Biochemist: The target is a bacterial STAS/SEC14 domain-containing protein.

Target sequence: MEKEVGCFKIWTDENDRRIVYSKGHGVAKAHEVEWLYETIAEFSKGWQDETGWAYVALIEELQQVSPKGSTRYVKLHETLASNHCKYIAYIEGNSYEVSVQAARHKKMSNTPQTENKYFITLDEGLEWLASKGF

Starting binder sequence: SEEEEKIIEELAKEFSLKHMKQLVAHNIPYAKQAIKKAKEKGDEKILKEVEEELEKLEEFAKGKLSLEERKETLRIFFRLSWILYGD

Backbone model:
């Protein structure tokens, strides 16, 4: 499955792993983040079991967001956790400030059932998910 | 608040020293932008506060960046984000 909504592209893994990917660019508006977590929830709806699924966020081309955008990113993390997302791999590249915002949003969501990590490259993130069985 | 400080401490411990040093370096031009914005708005309280924060960041850039300095770097980052992008 694949969809573009605002500044995001969202797709499911080509090799039938339980992974949803997103890639965004620029300053995500609050409603675009809403479309993002609505689309992710749709794509992952078949994985609402004990195995769960994983999310890979390509944030290399994203920029910092406003407080309204931040509120929606907190809601994104709440939505992932409520929908049985087990792992989040953030692919940060050199976007250290965006990673710090993302980390704060994750902490503010209070979702300890979902484990997250930060990686420079996609391959590193995928190796981590493989080690978790995804 | 107590919750905000807990989050700051957790983040300061989770990010690598390299990450945190890069955040210090990133904050310096952000603080200068916030100073410019505060001068344009005539907000003397914000101006004085950010000038003090810039001095801290410049000292942090020269040193080893202790845990307490990493926590302060994060507080400054989130405050600058509010000043520059809040509304």
């Amino acid at each position: 499955m694949e969809k573009e909504v605002g500044c995001f592209k969202i797709w499911t893994d080509e090799n039938d792993r339980r992974i949803v990917y997103s890639k965004g660019h620029g300053v995500a508006k609050a409603h675009e983040v809403e479309w993002l977590y609505e689309t992710i929830a749709e794509f992952s709806k078949g994985w609402q079991d004990e195995t769960g699924w994983a999310y890979v966020a390509l944030i290399e081309e994203l920029q910092q967001v406003s407080p309204k955008g931040s509120t929606r990113y907190v809601k994104l993390h709440e939505t992932l956790a409520s929908n049985h997302c087990k792992y989040i791999a953030y692919i940060e590249g050199n976007s250290y400030e965006v990673s710090v915002q993302a980390a704060r949003h994750k902490k503010m969501s209070n979702t300890p059932q979902t484990e997250n990590k930060y990686f420079i490259t996609l391959d590193e993130g995928l190796e981590w998910l493989a080690s978790k069985g995804f | 608040s107590e919750e905000e400080e807990k989050i700051i401490e957790e983040l300061a411990k989770e990010f690598s020293l390299k990450h945190m040093k890069q955040l210090v370096a990133h904050n310096i031009p952000y603080a200068k932008q916030a100073i410019k914005k505060a001068k344009e708005k005539g907000d003397e309280k914000i101006l004085k506060e950010v000038e003090e924060e810039l001095e801290k960041l410049e000292e942090f850039a020269k040193g080893k960046l202790s845990l307490e300095e990493r926590k302060e770097t994060l507080r400054i980052f989130f405050r600058l984000s509010w000043i520059l992008y809040g509304d």

Structural biologist: All the structures and outcomes here are computed predictions, untested by experiment.

Biochemist: The first step is S81A, in the binder's fourth helix. What happens?

Structural biologist: It scores about level with the starting design. The serine hydrogen-bonds to the target's Q64, whereas alanine only grazes Q64 and Q101. That serine bond therefore seems to contribute little, and the starting design stays.

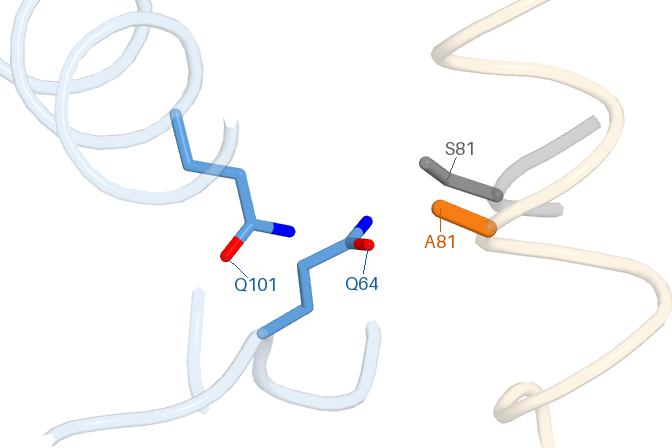
S81A beside target Q64 and Q101, with the old side chain in gray, the new one in orange and target residues in blue. Here and below, any dashes link polar atoms that lie close in one sampled model; the text follows the consensus of the predictions, so the two can differ.

Biochemist: What about S81N at the same position?

Structural biologist: That scores far above the start and becomes the best design so far. Asparagine keeps the hydrogen bond to target Q64 and adds one to the backbone of V65, probably because its amide reaches further than a hydroxyl and offers separate donor and acceptor groups. Elsewhere, binder H19 gains a bond to the backbone of target Y96 and binder Y85 meets target S66, while binder L23 leaves target V100.

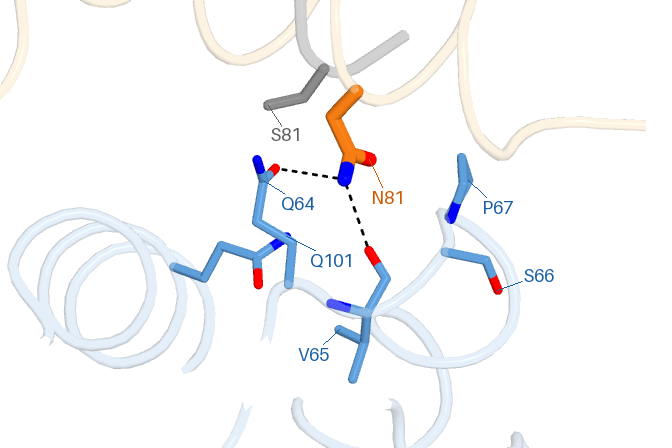
S81N with target Q64, V65, S66, P67 and Q101.

Biochemist: With N81 carried forward, how does L11Y in the first helix fare?

Structural biologist: It scores far below the best design so far. Leucine rests against the target's helical residues A103, R104 and K107. Tyrosine keeps those contacts and hydrogen-bonds to the R104 backbone, but binder I7 loses target K107 and M108, and binder E10 no longer lies against K107. The large ring appears to cost its neighbours their fit.

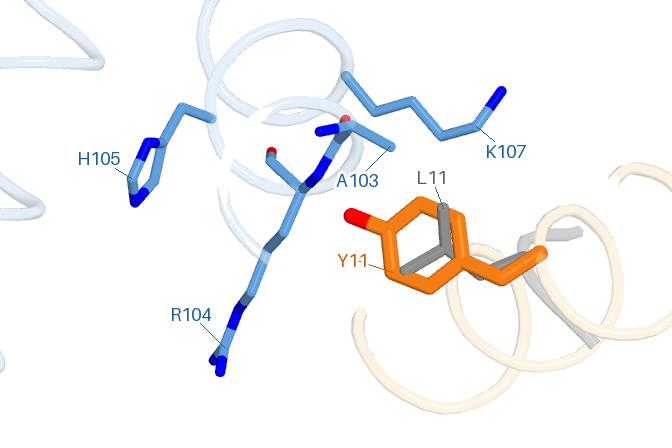
L11Y with target A103, R104, H105 and K107.

Biochemist: And I7L, a turn earlier in that helix?

Structural biologist: It scores much the same as the best design so far, so I7 stays. Isoleucine touches target K107 and M108, while leucine touches R104 and K107. This looks like an even trade of nonpolar contact along the target helix.

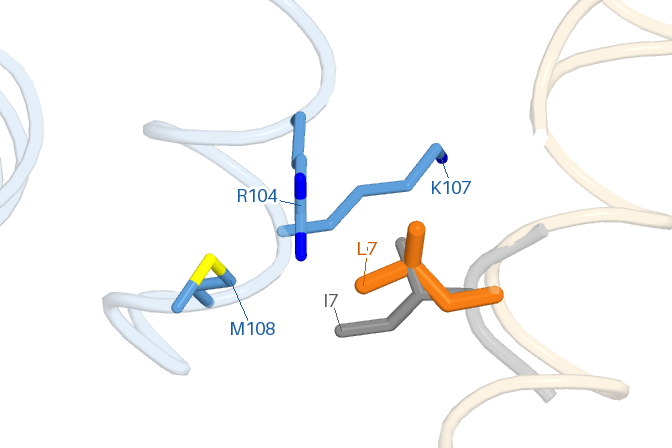
I7L beside target R104, K107 and M108.

Biochemist: What does Y30R do in the binder's second helix?

Structural biologist: This mutation scores below the best design so far. By now, Y30 hydrogen-bonds to target Q64 and E97 and leans against E97. Arginine retains only the Q64 bond, and binder H26 loses its own bond to E97. A positive charge might seem suited to a nearby glutamate, but no salt bridge appears in the model.

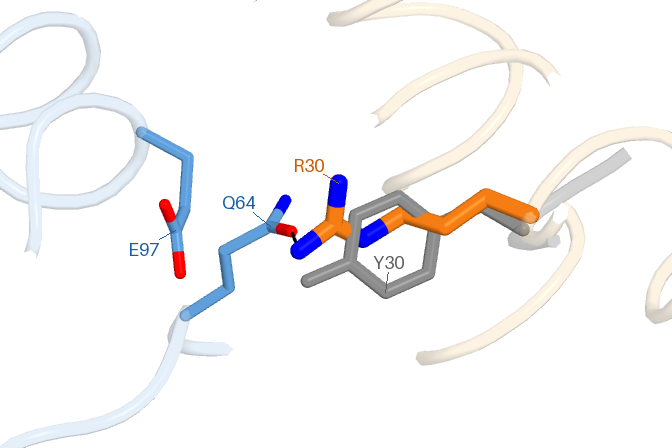
Y30R with target Q64 and E97.

Biochemist: Back in the first helix, what comes of E10Y?

Structural biologist: It roughly ties with the best design so far and is not kept. Glutamate forms a salt bridge with target K107, whereas tyrosine simply lies against it. Binder E14 also loses its bridge to K107, and binder I7 and L11 give up some packing. The contacts don't explain why these losses cost so little.

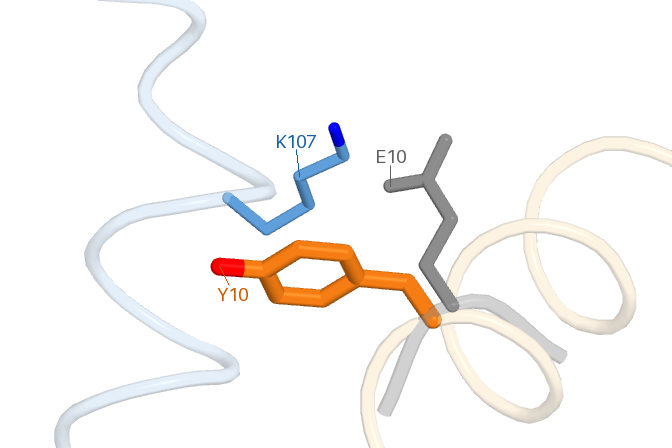
E10Y beside target K107.

Biochemist: How about L11G?

Structural biologist: Glycine scores far below the best design so far. Where leucine covers target A103, R104 and K107, glycine hardly reaches K107, and binder I7 trades target M108 for R104. Removing the side chain probably leaves a gap, and glycine's flexibility may also destabilize the helix.

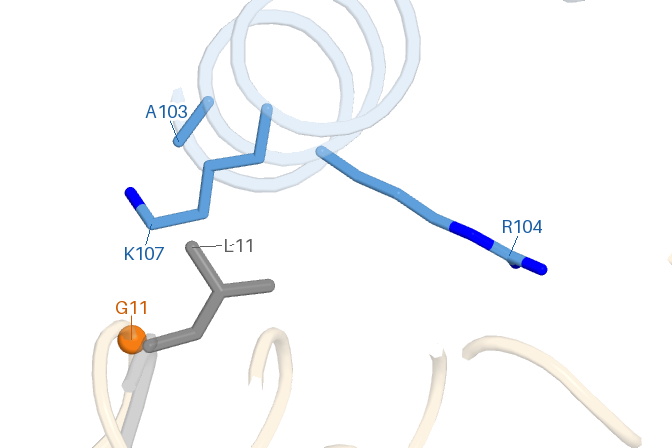
L11G with target A103, R104 and K107.

Biochemist: And L11F?

Structural biologist: Phenylalanine scores below the leucine of the best design so far. It contacts target A103 and R104 but not K107, which also loses its packing with binder E10 and its salt bridge with binder E14. A new bridge from binder E4 to target R104 apparently doesn't compensate. As with tyrosine, a ring here seems to disturb the arrangement around K107.

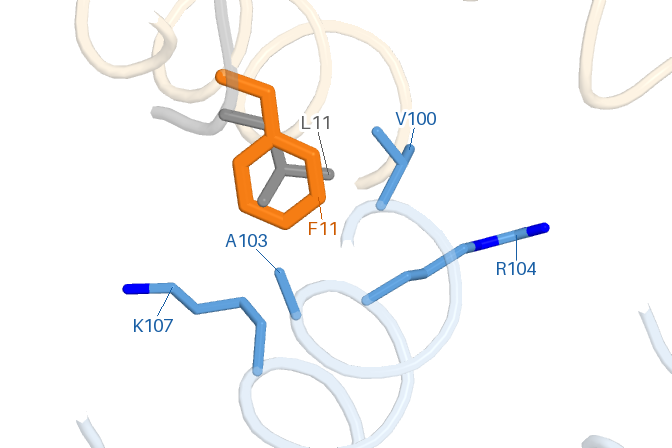
L11F among target V100, A103, R104 and K107.

Biochemist: The next step is N81Y. Where does it land?

Structural biologist: Far below the best design so far. Tyrosine hydrogen-bonds to target S70 and the backbones of V65 and S66, and presses against V65, P67 and Q101. However, asparagine's bond to target Q64 disappears, as does the contact between binder Y85 and target S66. My inference is that this loop suits a compact polar group better than a bulky ring, despite the added contacts.

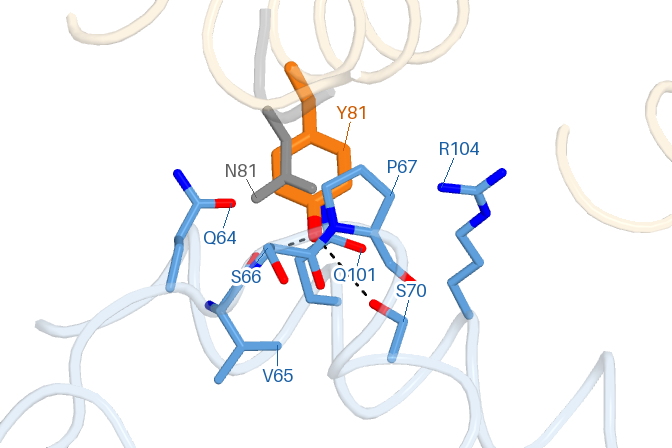
N81Y with target Q64, V65, S66, P67, S70 and Q101.

Biochemist: What about Y30E+F77R, which changes the second and fourth helices together?

Structural biologist: The pair scores far below the best design so far. Binder F77 sits against target Q64, E97, V100 and Q101, while arginine just brushes Q101. Glutamate at binder position 30 loses tyrosine's bonds to target Q64 and E97, and may be repelled by E97. Binder H26 and N81 lose their hydrogen bonds to the target too. The disruption is broad, but neither mutation can be blamed alone.

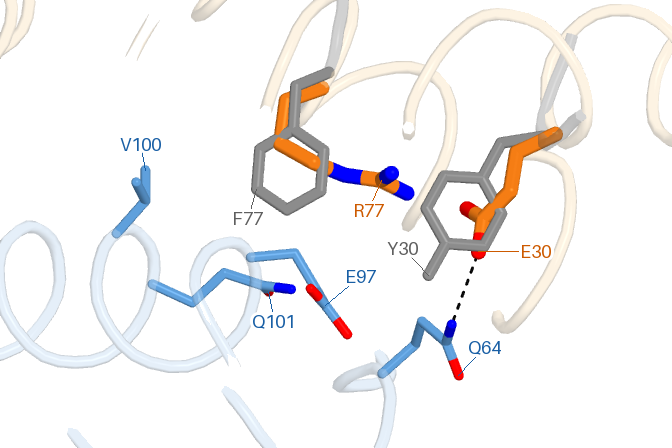
Y30E+F77R with target Q64, E97, V100 and Q101.

Biochemist: And F77L+N81M, both in the fourth helix?

Structural biologist: Together they score below the best design so far. Of phenylalanine's target partners, leucine keeps only E97. Methionine touches target Q64 but cannot replace asparagine's hydrogen bonds to Q64 and V65. Binder F78 does pick up target Q101, but the lost ring, the lost amide or both presumably matter more.

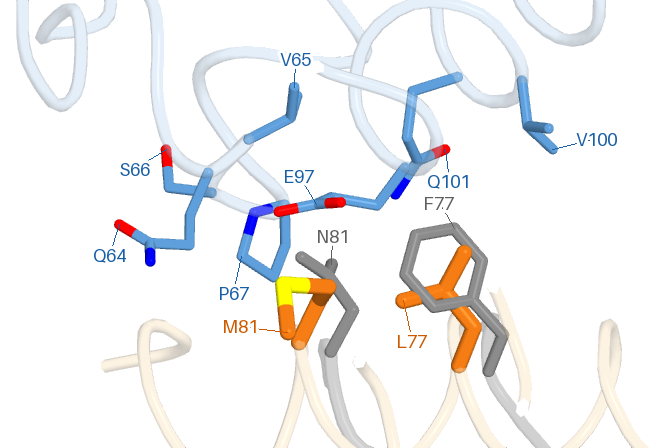
F77L+N81M with target Q64, V65, E97, V100 and Q101.

Biochemist: What is the effect of H19F in the second helix?

Structural biologist: It scores on a par with the best design so far, which still carries only S81N. Histidine contacts target Y96 and bonds to its backbone. Phenylalanine gives up that bond but spreads across Y96, S99 and V100. Binder L23 regains target V100, while binder Y30 loses its bond to target Q64. Extra packing plausibly balances the lost hydrogen bonds.

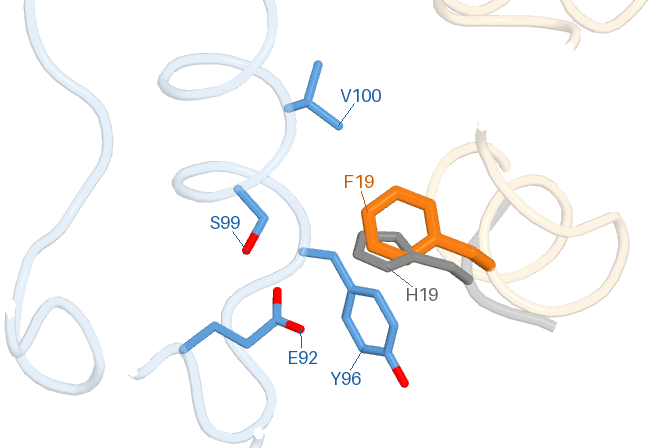
H19F beside target E92, Y96, S99 and V100.

Biochemist: How does L11I compare?

Structural biologist: It scores above the best design so far and is carried forward with N81. Isoleucine meets the same target residues as leucine: A103, R104 and K107. The new contacts arise elsewhere, between binder F15 and target Y118, and binder L74 and target V100. Branching closer to the backbone may let the surfaces settle together without the bulk of a ring.

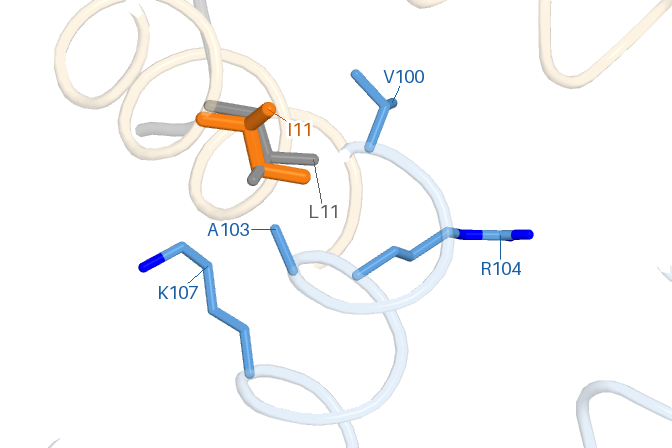
L11I with target V100, A103, R104 and K107.

Biochemist: On that background, what does F15K+H19F do?

Structural biologist: The combination scores above the best design so far and replaces it. F15, in the loop between the binder's first two helices, lies against target S99, V100, A103 and Y118. Lysine instead makes a salt bridge with E92 and a hydrogen bond to S99. Binder F19 again trades histidine's backbone bond for contact across target Y96, S99 and V100.

H19F alone makes little difference on the earlier background, which suggests that the lysine matters. But F15K never appears alone, and it may depend on F19 covering part of the surface that F15 leaves.

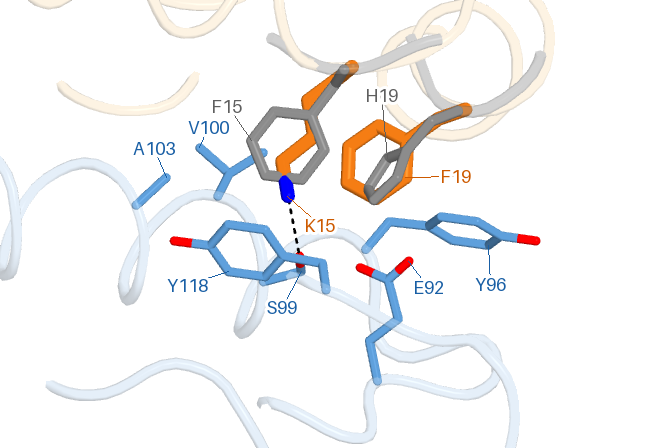
F15K+H19F with target E92, Y96, S99, V100, A103 and Y118.

Biochemist: With both retained, what happens with F77Y?

Structural biologist: Tyrosine scores below the best design so far. It preserves phenylalanine's contacts with target Q64, E97, V100 and Q101, and both it and binder Y30 gain hydrogen bonds to Q64. The contacts don't account for the drop, though partly burying a hydroxyl could cost more than its bond returns.

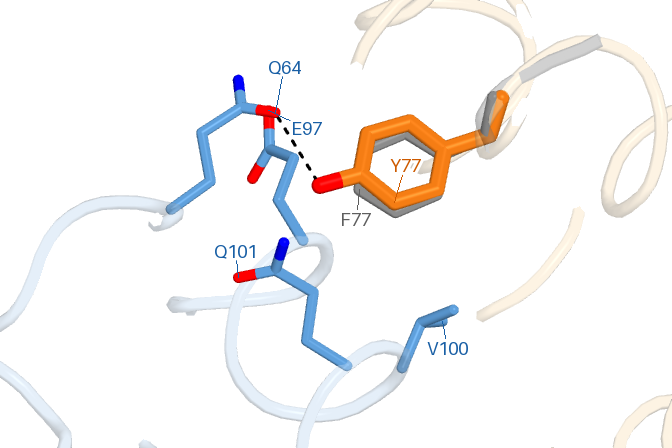
F77Y among target Q64, E97, V100 and Q101.

Biochemist: And H26Y in the second helix?

Structural biologist: That step scores below the best design so far. Histidine touches target Y96 and E97 and hydrogen-bonds to E97. Tyrosine still touches E97 but bonds to Q64 instead, and binder Y30 also switches from E97 to Q64. The bonds to E97 may be worth more than their replacements.

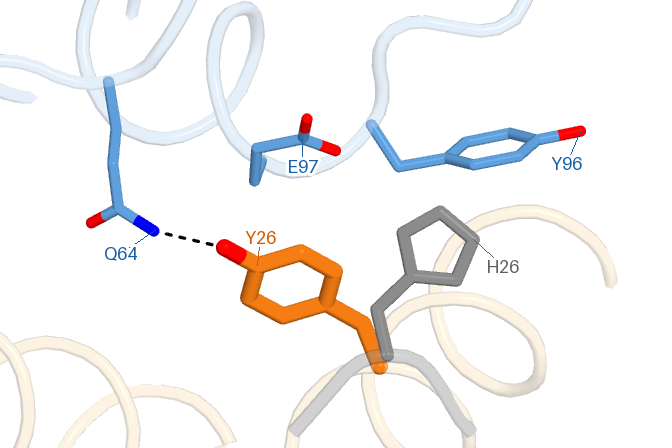
H26Y with target Q64, Y96 and E97.

Biochemist: Which design is best overall?

Structural biologist: The one carrying L11I+F15K+H19F+S81N, which scores far above the start and has a confidently predicted interface.

Final binder sequence: SEEEEKIIEEIAKEKSLKFMKQLVAHNIPYAKQAIKKAKEKGDEKILKEVEEELEKLEEFAKGKLSLEERKETLRIFFRLNWILYGD

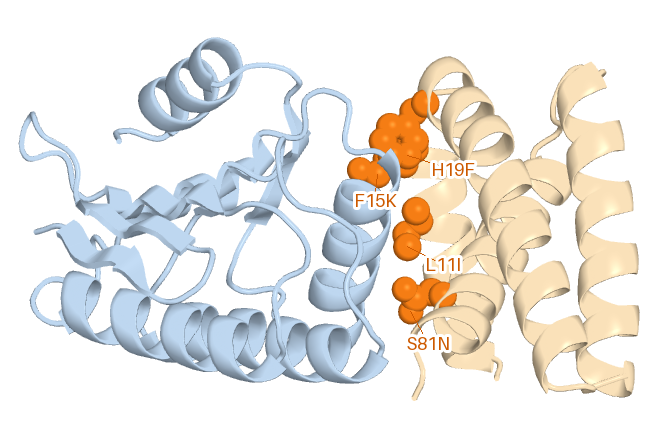
The whole final complex, with the target in pale blue, the binder in pale orange and side chains that differ from the start as orange spheres.

Biochemist: So what does this target want from a binder?

Structural biologist: The predictions favor nonpolar packing along the target helix from Y96 to M108, flanked by well-placed polar groups. The clearest gain comes from asparagine at binder position 81, whose compact amide reaches both target Q64 and the V65 backbone. At binder position 11, they favor a medium-sized aliphatic side chain against target A103, R104 and K107, with isoleucine ahead of leucine.

Binder K15 and F19 are favored as a pair, with the charge beside target E92 and the ring over Y96 and V100. The predictions also support keeping binder F77 against target Q64, E97, V100 and Q101, and binder H26 and Y30 bonded to E97. Binder positions 7 and 10 seem more tolerant, on the evidence of one mutation each.

On the binder, they disfavor glycine or aromatic rings at 11, tyrosine at 26, 77 or 81, arginine at 30, and the pairs Y30E+F77R and F77L+N81M. An added hydrogen bond does not guarantee better predicted binding, so each mutation needs judging by what its neighbours lose as well as by what it gains.